Fitting a minibinder to a Variovorax hydrolase

A surface that mixes acidic side chains with exposed tryptophans, leucines and prolines poses an awkward chemical problem. A binder has to cover the greasy groups without cutting the charged ones off from water and leaving them unpaired. The target here, a hydrolase from Variovorax, presents such a surface.

The target sequence, possibly one domain of the enzyme: MILFLDFDGVLHPEGESHILNGGVDFCFLPRLEALLREFPHVKIVISSSWREQLLYKTLLKPFSSDIRSRILGATPHSGFGLPPPYGQREGEILAWLQIHDAVDEPWVALDDAYWQFDHCKDHLVTCGSFTGFDDKASAELRARFEGISR

The starting binder, 90 residues long: MSFELRLLLEVLRAREEFGVPGLRVVRIRRYGNRIELRVHLGDNVVEAVYFNGIAYVYSKDGRRVERVRVRNLRELAEVAVRAARRLAAQ

Predicted complex (target, then binder):
Amino acid sequence: MILFLDFDGVLHPEGESHILNGGVDFCFLPRLEALLREFPHVKIVISSSWREQLLYKTLLKPFSSDIRSRILGATPHSGFGLPPPYGQREGEILAWLQIHDAVDEPWVALDDAYWQFDHCKDHLVTCGSFTGFDDKASAELRARFEGISR
Amino acid sequence: MSFELRLLLEVLRAREEFGVPGLRVVRIRRYGNRIELRVHLGDNVVEAVYFNGIAYVYSKDGRRVERVRVRNLRELAEVAVRAARRLAAQ
Repeated sequence: MILFLDFDGVLHPEGESHILNGGVDFCFLPRLEALLREFPHVKIVISSSWREQLLYKTLLKPFSSDIRSRILGATPHSGFGLPPPYGQREGEILAWLQIHDAVDEPWVALDDAYWQFDHCKDHLVTCGSFTGFDDKASAELRARFEGISR
Repeated sequence: MSFELRLLLEVLRAREEFGVPGLRVVRIRRYGNRIELRVHLGDNVVEAVYFNGIAYVYSKDGRRVERVRVRNLRELAEVAVRAARRLAAQ
């Protein structure tokens, strides 16, 4: 199973409070890593817009070494400086699956940008942008890793 | 003052000026010469992407692209807030 992982609004909340208080990026990463350690068959692909501007090595720095080794790469992007089209996140994920001959692989996306998914909403575990990877999102992701929602 | 704080303050000013007290700032990110500003007003999502003097303004479905020339952070904020108000009025 492949987890397509966003950062903003997932691994940390977004919003005015986060901006004003110098909020802590990746504050939910320990929770996600704890869950990933329970499901060693899950591999990770980074789908965050952070991949557009940062070296891949820099993207991996927040992750623990055991989880970092399970990261397969990052999704392609349509081009730097262009505005995101409708469904861009979904399109980038589908492109990664095609490039890697993995279109039949089970996958789930963990993301707050529900409007960027159109045909693949059933693959999406939605985080609230202001709450991130909270207990509700964690429970839903666990069910996907267990195969309950197929 | 940080860039993120400066843009946030301009959005909060525009929120008051345009009478949309329910509007929330979700994201402010800068990547070199690209600025991303996302705001929510209820279920309406507006994403404004600034690049080379132009704000590209998307609604939540991403199919509507408005291109607006902006000269500063204040105008960028005003464009995003006006777009959110416009969507909420529909």

All structures and binding effects here are computed, and none is measured. Each step makes substitutions in the best design so far, called the reference, and only an improvement is carried forward.

Step 1 combines E4->L in the binder's first helix, H40->E in its second strand and K60->A in a loop, and predicted binding is reduced. Binder H40 and K60 originally rest against target W115, while the variant cannot be placed reliably on the target. Disturbing that packing may contribute, though no substitution is tested alone.

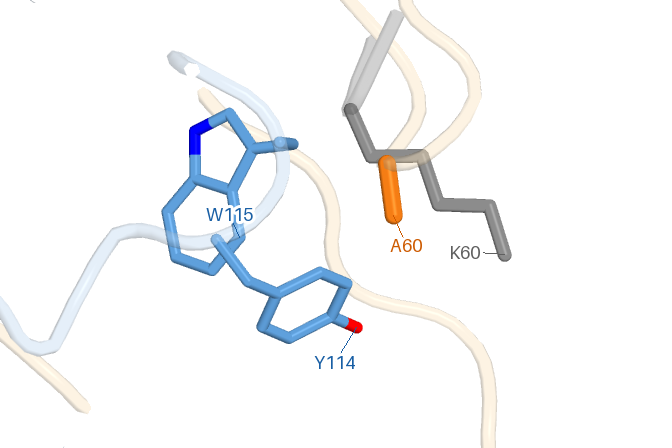
K60->A near target Y114 and W115, with the old side chain gray, the new one orange and target residues blue. Only one of the repeated predictions is pictured each time, with dashes for its possible hydrogen bonds; only those that persist from model to model count as bonds in the text.

Step 2 makes L8->F in the first helix, leaving predicted binding essentially unchanged. Leucine touches target E16, I19 and L20. The larger ring keeps E16 and L20, while binder R15 loses its salt bridge and V25 its hydrogen bonds to target E16. The contacts do not explain why these losses cost so little, and leucine stays.

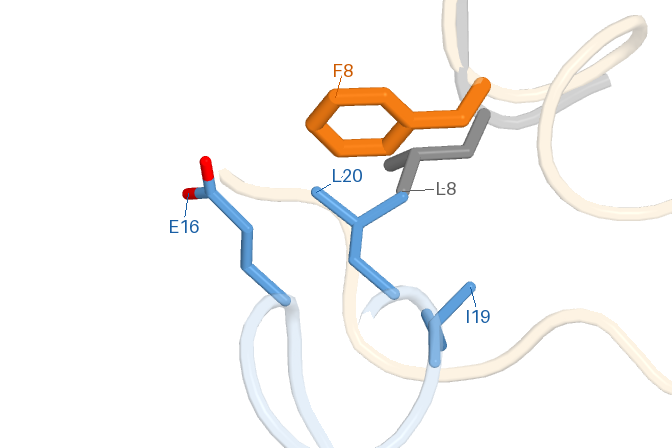
L8->F with target E16, I19 and L20.

In step 3, Y31->F in the first strand outperforms the reference in silico and is kept. Tyrosine hydrogen-bonds to target S49 and touches Q53, whereas phenylalanine lies against target W50, Q53 and L54. Since only a hydroxyl is removed, this patch seems to reward nonpolar packing more than that hydrogen bond.

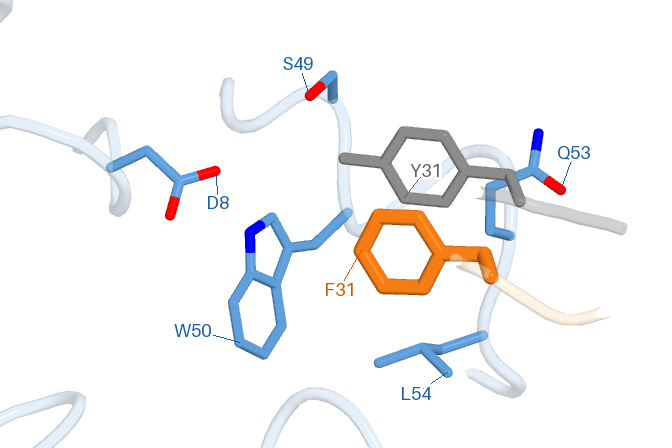
Y31->F with target D8, S49, W50, Q53 and L54.

Step 4 pairs R15->H in the first helix with E36->L in the second strand, and the result is expected to be a weaker binder. Neither new residue holds a lasting contact. Binder E36 only grazed target S49, so the loss of R15's salt bridge to target E16 is one possible cause, although step 2 tolerates that loss.

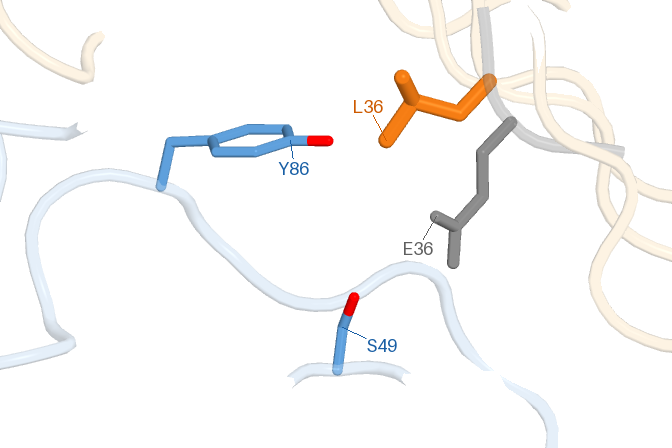
E36->L with target S49 and Y86.

Step 5, E47->Q in the third strand, leaves predicted binding about the same. The neutral amide reaches target Y86 where the glutamate had no regular partner, but the added contact brings no clear benefit and E47 remains.

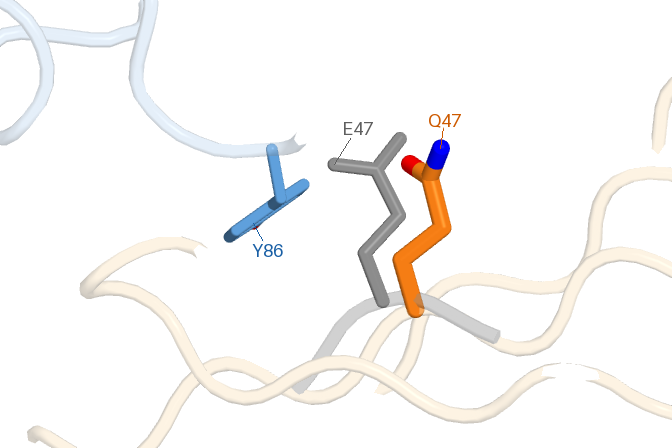
E47->Q with target Y86.

With V45->I in the third strand and D61->R in a loop, step 6 improves predicted binding and becomes the reference. Isoleucine, like valine, sits against target W115, and arginine brushes target Q88 where aspartate had no stable contact. Fuller coverage of the tryptophan or a more positive charge near an acidic target could each help.

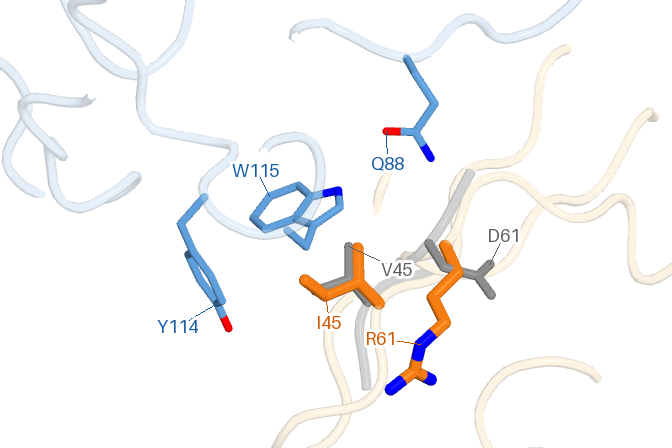
V45->I and D61->R with target Q88, Y114 and W115.

Step 7 brings E4->Q and L5->I in the first helix, V49->Y in the third strand and S59->D in a loop. Predicted binding is improved, and all four are carried forward. The helix positions stay marginal, while binder Y49 and D59 newly skim target P84 and Y86, respectively. Packing elsewhere on target L82, Y86 and F130 is lost, so the contacts leave this gain unexplained.

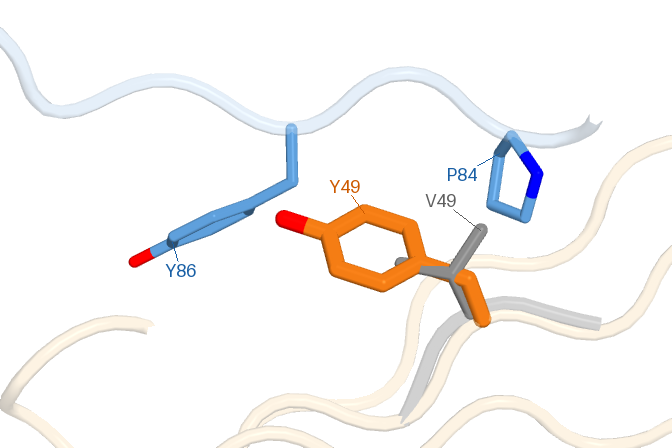
V49->Y with target P84 and Y86.

Step 8, the loop substitution K60->N, underperforms in silico. Both side chains touch target W115, but lysine's longer chain and positive charge may suit an aromatic ring better. Binder R27 also trades its salt bridge with target D8 for a hydrogen bond to that residue's backbone.

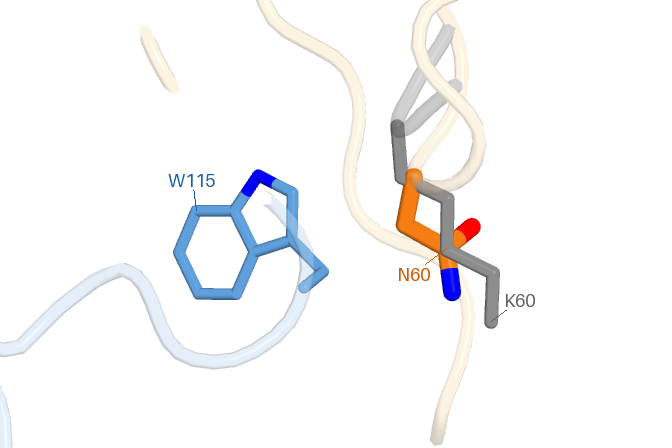
K60->N with target W115.

Step 9 tries F31->V in the first strand and Y56->F in the fourth, with predicted binding effectively unchanged, so neither is adopted. Valine still reaches target W50, Q53 and L54, and the ring at binder position 56 still covers target P83. This suggests that neither an aromatic ring at 31 nor a hydroxyl at 56 is essential.

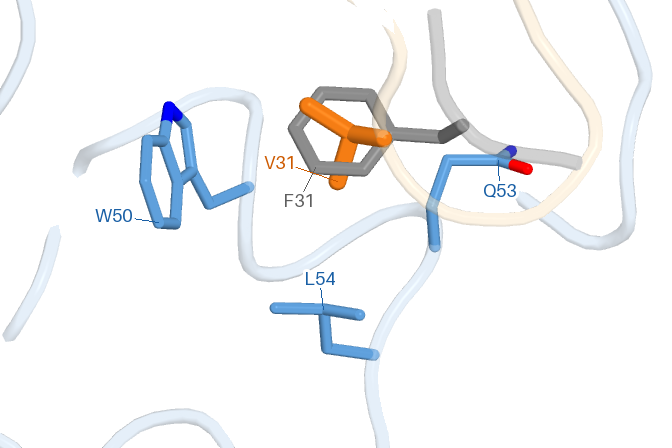
F31->V with target W50, Q53 and L54.

Step 10 joins L12->Y in the first helix to F31->A, and predicted binding is reduced. Tyrosine gains a hydrogen bond to target E16, but alanine keeps only target Q53, giving up W50 and L54. Binder R29 also loses its links to target H12 and D25. Alanine is plausibly too small for this patch, though the tyrosine may share the blame.

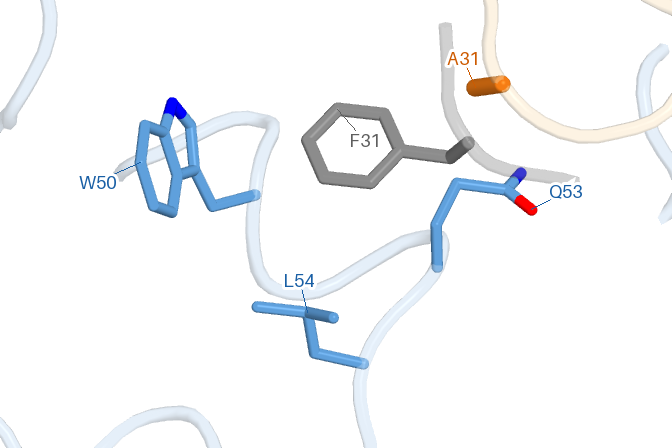
F31->A with target W50, Q53 and L54.

Step 11 makes R27->M and F31->M in the first strand and G62->N in a loop, giving what is expected to be a much weaker binder. Methionine at 27 cannot replace arginine's salt bridges to target D8 and E14, methionine at 31 misses target L54, and N62 finds no steady partner. Removing a positive charge from between the acids is a likely contributor.

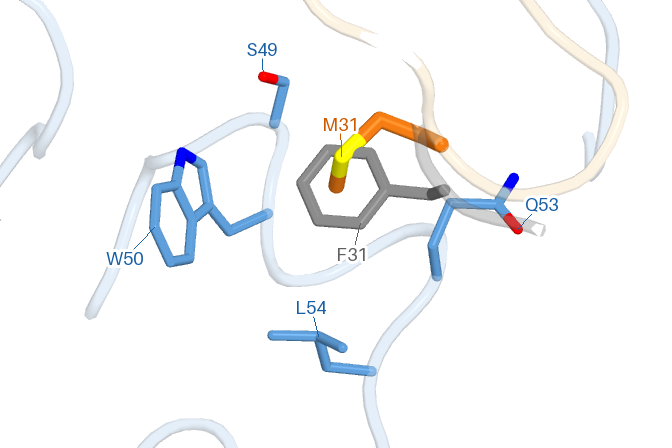
F31->M with target S49, W50, Q53 and L54.

In step 12, Y49->R in the third strand performs on a par with the reference in silico and is not kept. The light touch on target P84 disappears, while binder R61 gains a salt bridge to target D118. Position 49 appears fairly tolerant.

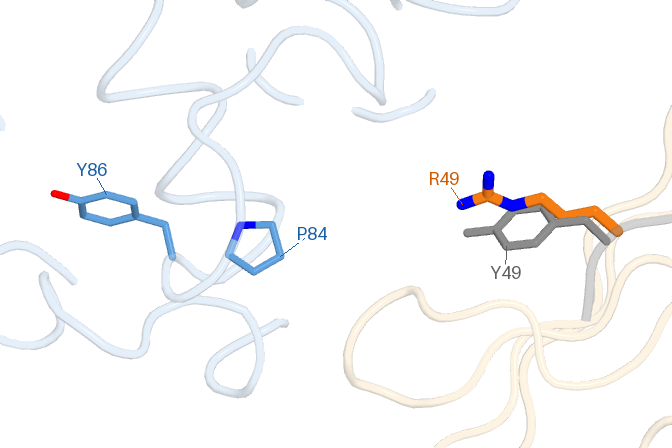
Y49->R with target P84 and Y86.

Step 13 combines R27->F and R29->V in the first strand with F51->R in the third and K60->E in the loop. Predicted binding is sharply reduced, and no dependable bound arrangement emerges. In the reference, these arginines pair with target D8, E14 and D25, and binder K60 lies on target W115. Stripping the acids of their partners probably matters, but four simultaneous substitutions prevent a firm assignment.

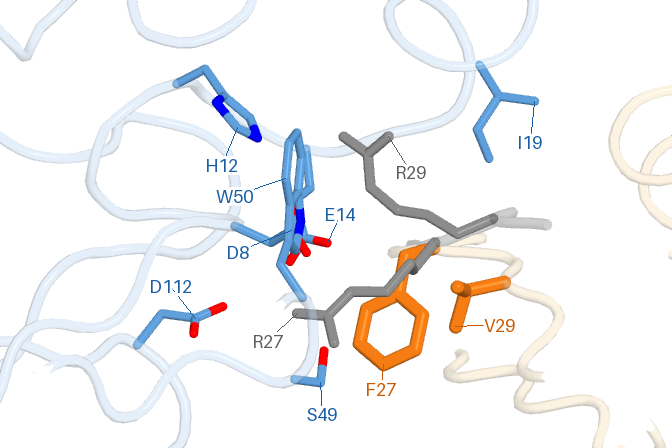
R27->F and R29->V with target D8, H12, E14, I19, S49, W50 and D112.

Step 14 introduces L8->I, the loop substitution L23->N, R27->K and E47->R, and it underperforms in silico. Isoleucine preserves leucine's contacts, and binder positions 23 and 47 remain peripheral. Lysine bridges to target D8 but no longer to E14, perhaps because it lacks arginine's broad charged head. The bridge from binder R15 to target E16 is lost as well.

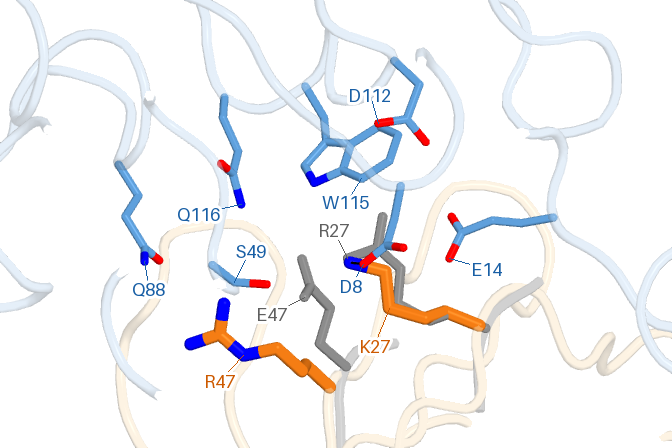
R27->K and E47->R with target D8, E14, S49, Q88, D112, W115 and Q116.

In step 15, R38->I and H40->F in the second strand, together with G62->I in the loop, reduce predicted binding. Both strand positions still touch target W115, and F40 adds target F130, while I62 makes no lasting contact. However, the salt bridges from binder R38 to target D112 and from binder R27 to target D8 vanish. Extra nonpolar contact apparently fails to compensate.

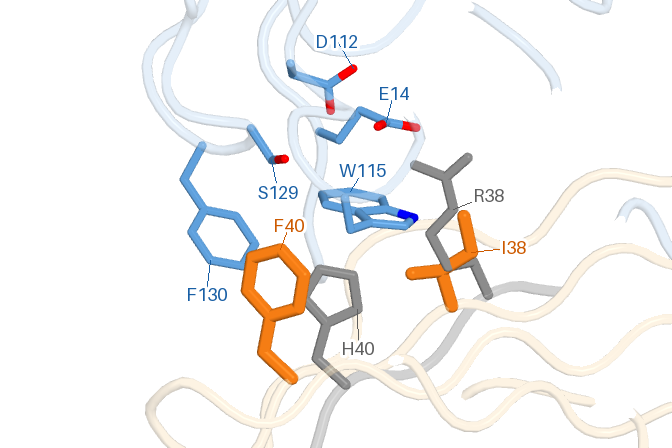
H40->F and R38->I with target E14, D112, W115, S129 and F130.

Step 16 makes the single helix substitution L8->R, and predicted binding is greatly reduced. Arginine forms a salt bridge with target E16 and still touches L20, but leaves I19. Meanwhile, binder R15 and V25 lose contacts with that same glutamate. Since phenylalanine causes similar losses and is tolerated, the likelier problem is a charge placed against the nonpolar target I19 and L20.

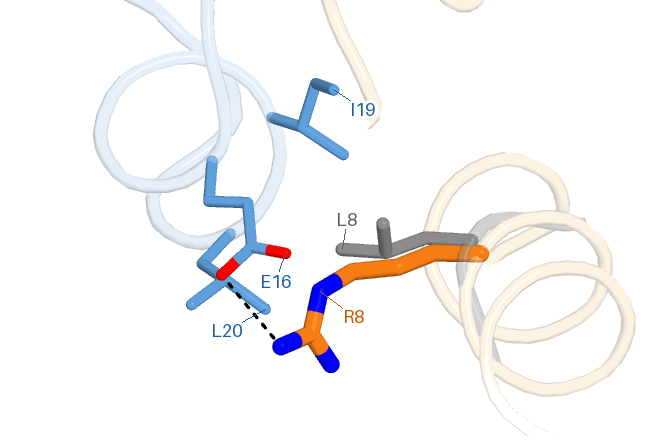
L8->R with target E16, I19 and L20.

Step 17 combines L12->I in the first helix, R24->Q in the first strand and H40->M in the second. It is expected to be a stronger binder and becomes the reference. Glutamine settles against target F130, which arginine only grazed, while I12 and M40 have no persistent contact and the histidine's packing on target W115 is gone. The glutamine may help, but the contacts do not establish the source of the gain.

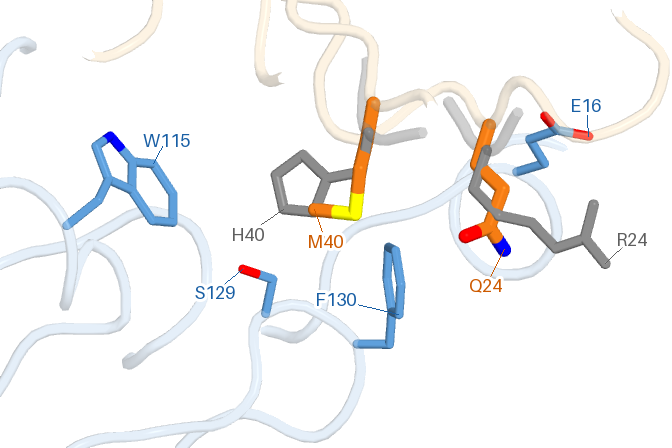
R24->Q and H40->M with target E16, W115, S129 and F130.

Step 18 makes V26->N, R27->K and R29->A in the first strand and I45->Y in the third, and it underperforms by a wide margin in silico. Binder positions 26 and 45 keep their partners. Lysine again forms no bridge to target E14, and alanine abandons all of R29's contacts, with target D8, H12, D25 and W50. Lost charge pairing is the most plausible explanation.

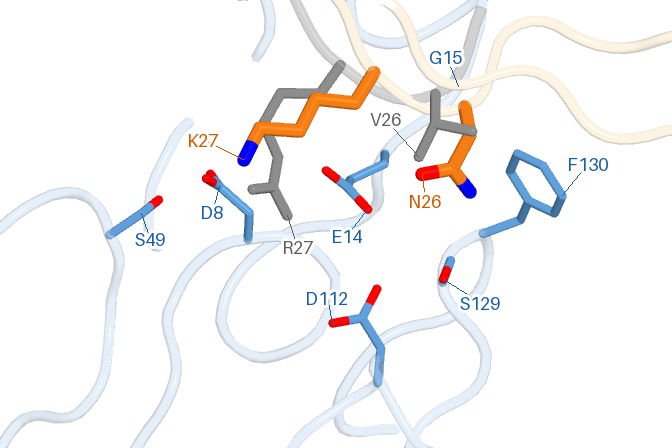
R27->K and V26->N with target D8, E14, G15, S49, D112, S129 and F130.

The best design overall is the one from step 17, whose predicted binding is greatly improved over the start. It carries E4->Q, L5->I, L12->I, R24->Q, Y31->F, H40->M, V45->I, V49->Y, S59->D and D61->R, and its interface is modelled with confidence.

Its sequence: MSFQIRLLLEVIRAREEFGVPGLQVVRIRRFGNRIELRVMLGDNIVEAYYFNGIAYVYDKRGRRVERVRVRNLRELAEVAVRAARRLAAQ

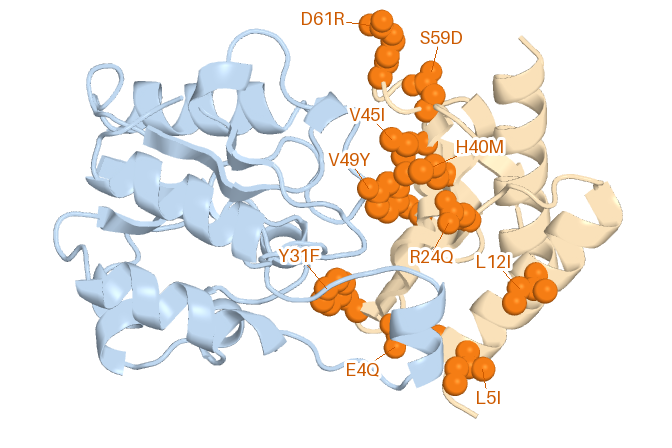
The final complex, with the target pale blue, the binder pale orange and side chains that differ from the start as orange spheres.

Against this target, the predictions favor a binder that meets the acids with arginines: R27 for target D8 and E14, R29 for target D8 and D25, R38 for target D112 and, less clearly, R15 for target E16. Every design that replaces one of these fares worse, though always alongside other substitutions. Backbone hydrogen bonds from binder V25 and V26 to target E16 and G15 hold the first strand alongside.

Around these polar contacts, the predictions favor nonpolar side chains of adequate size: leucine or phenylalanine at binder position 8, by target I19 and L20, and phenylalanine, or perhaps valine, at 31 against target W50 and L54. Binder I45 and the long, positive K60 cover target W115, while aromatic residues at binder positions 49, 51, 56 and 58 line target L82 and P83. The changes to avoid are a charge at 8, a hydroxyl-bearing ring or very small side chain at 31, a shorter residue at 60, and any trade of the acid-pairing arginines for more nonpolar surface.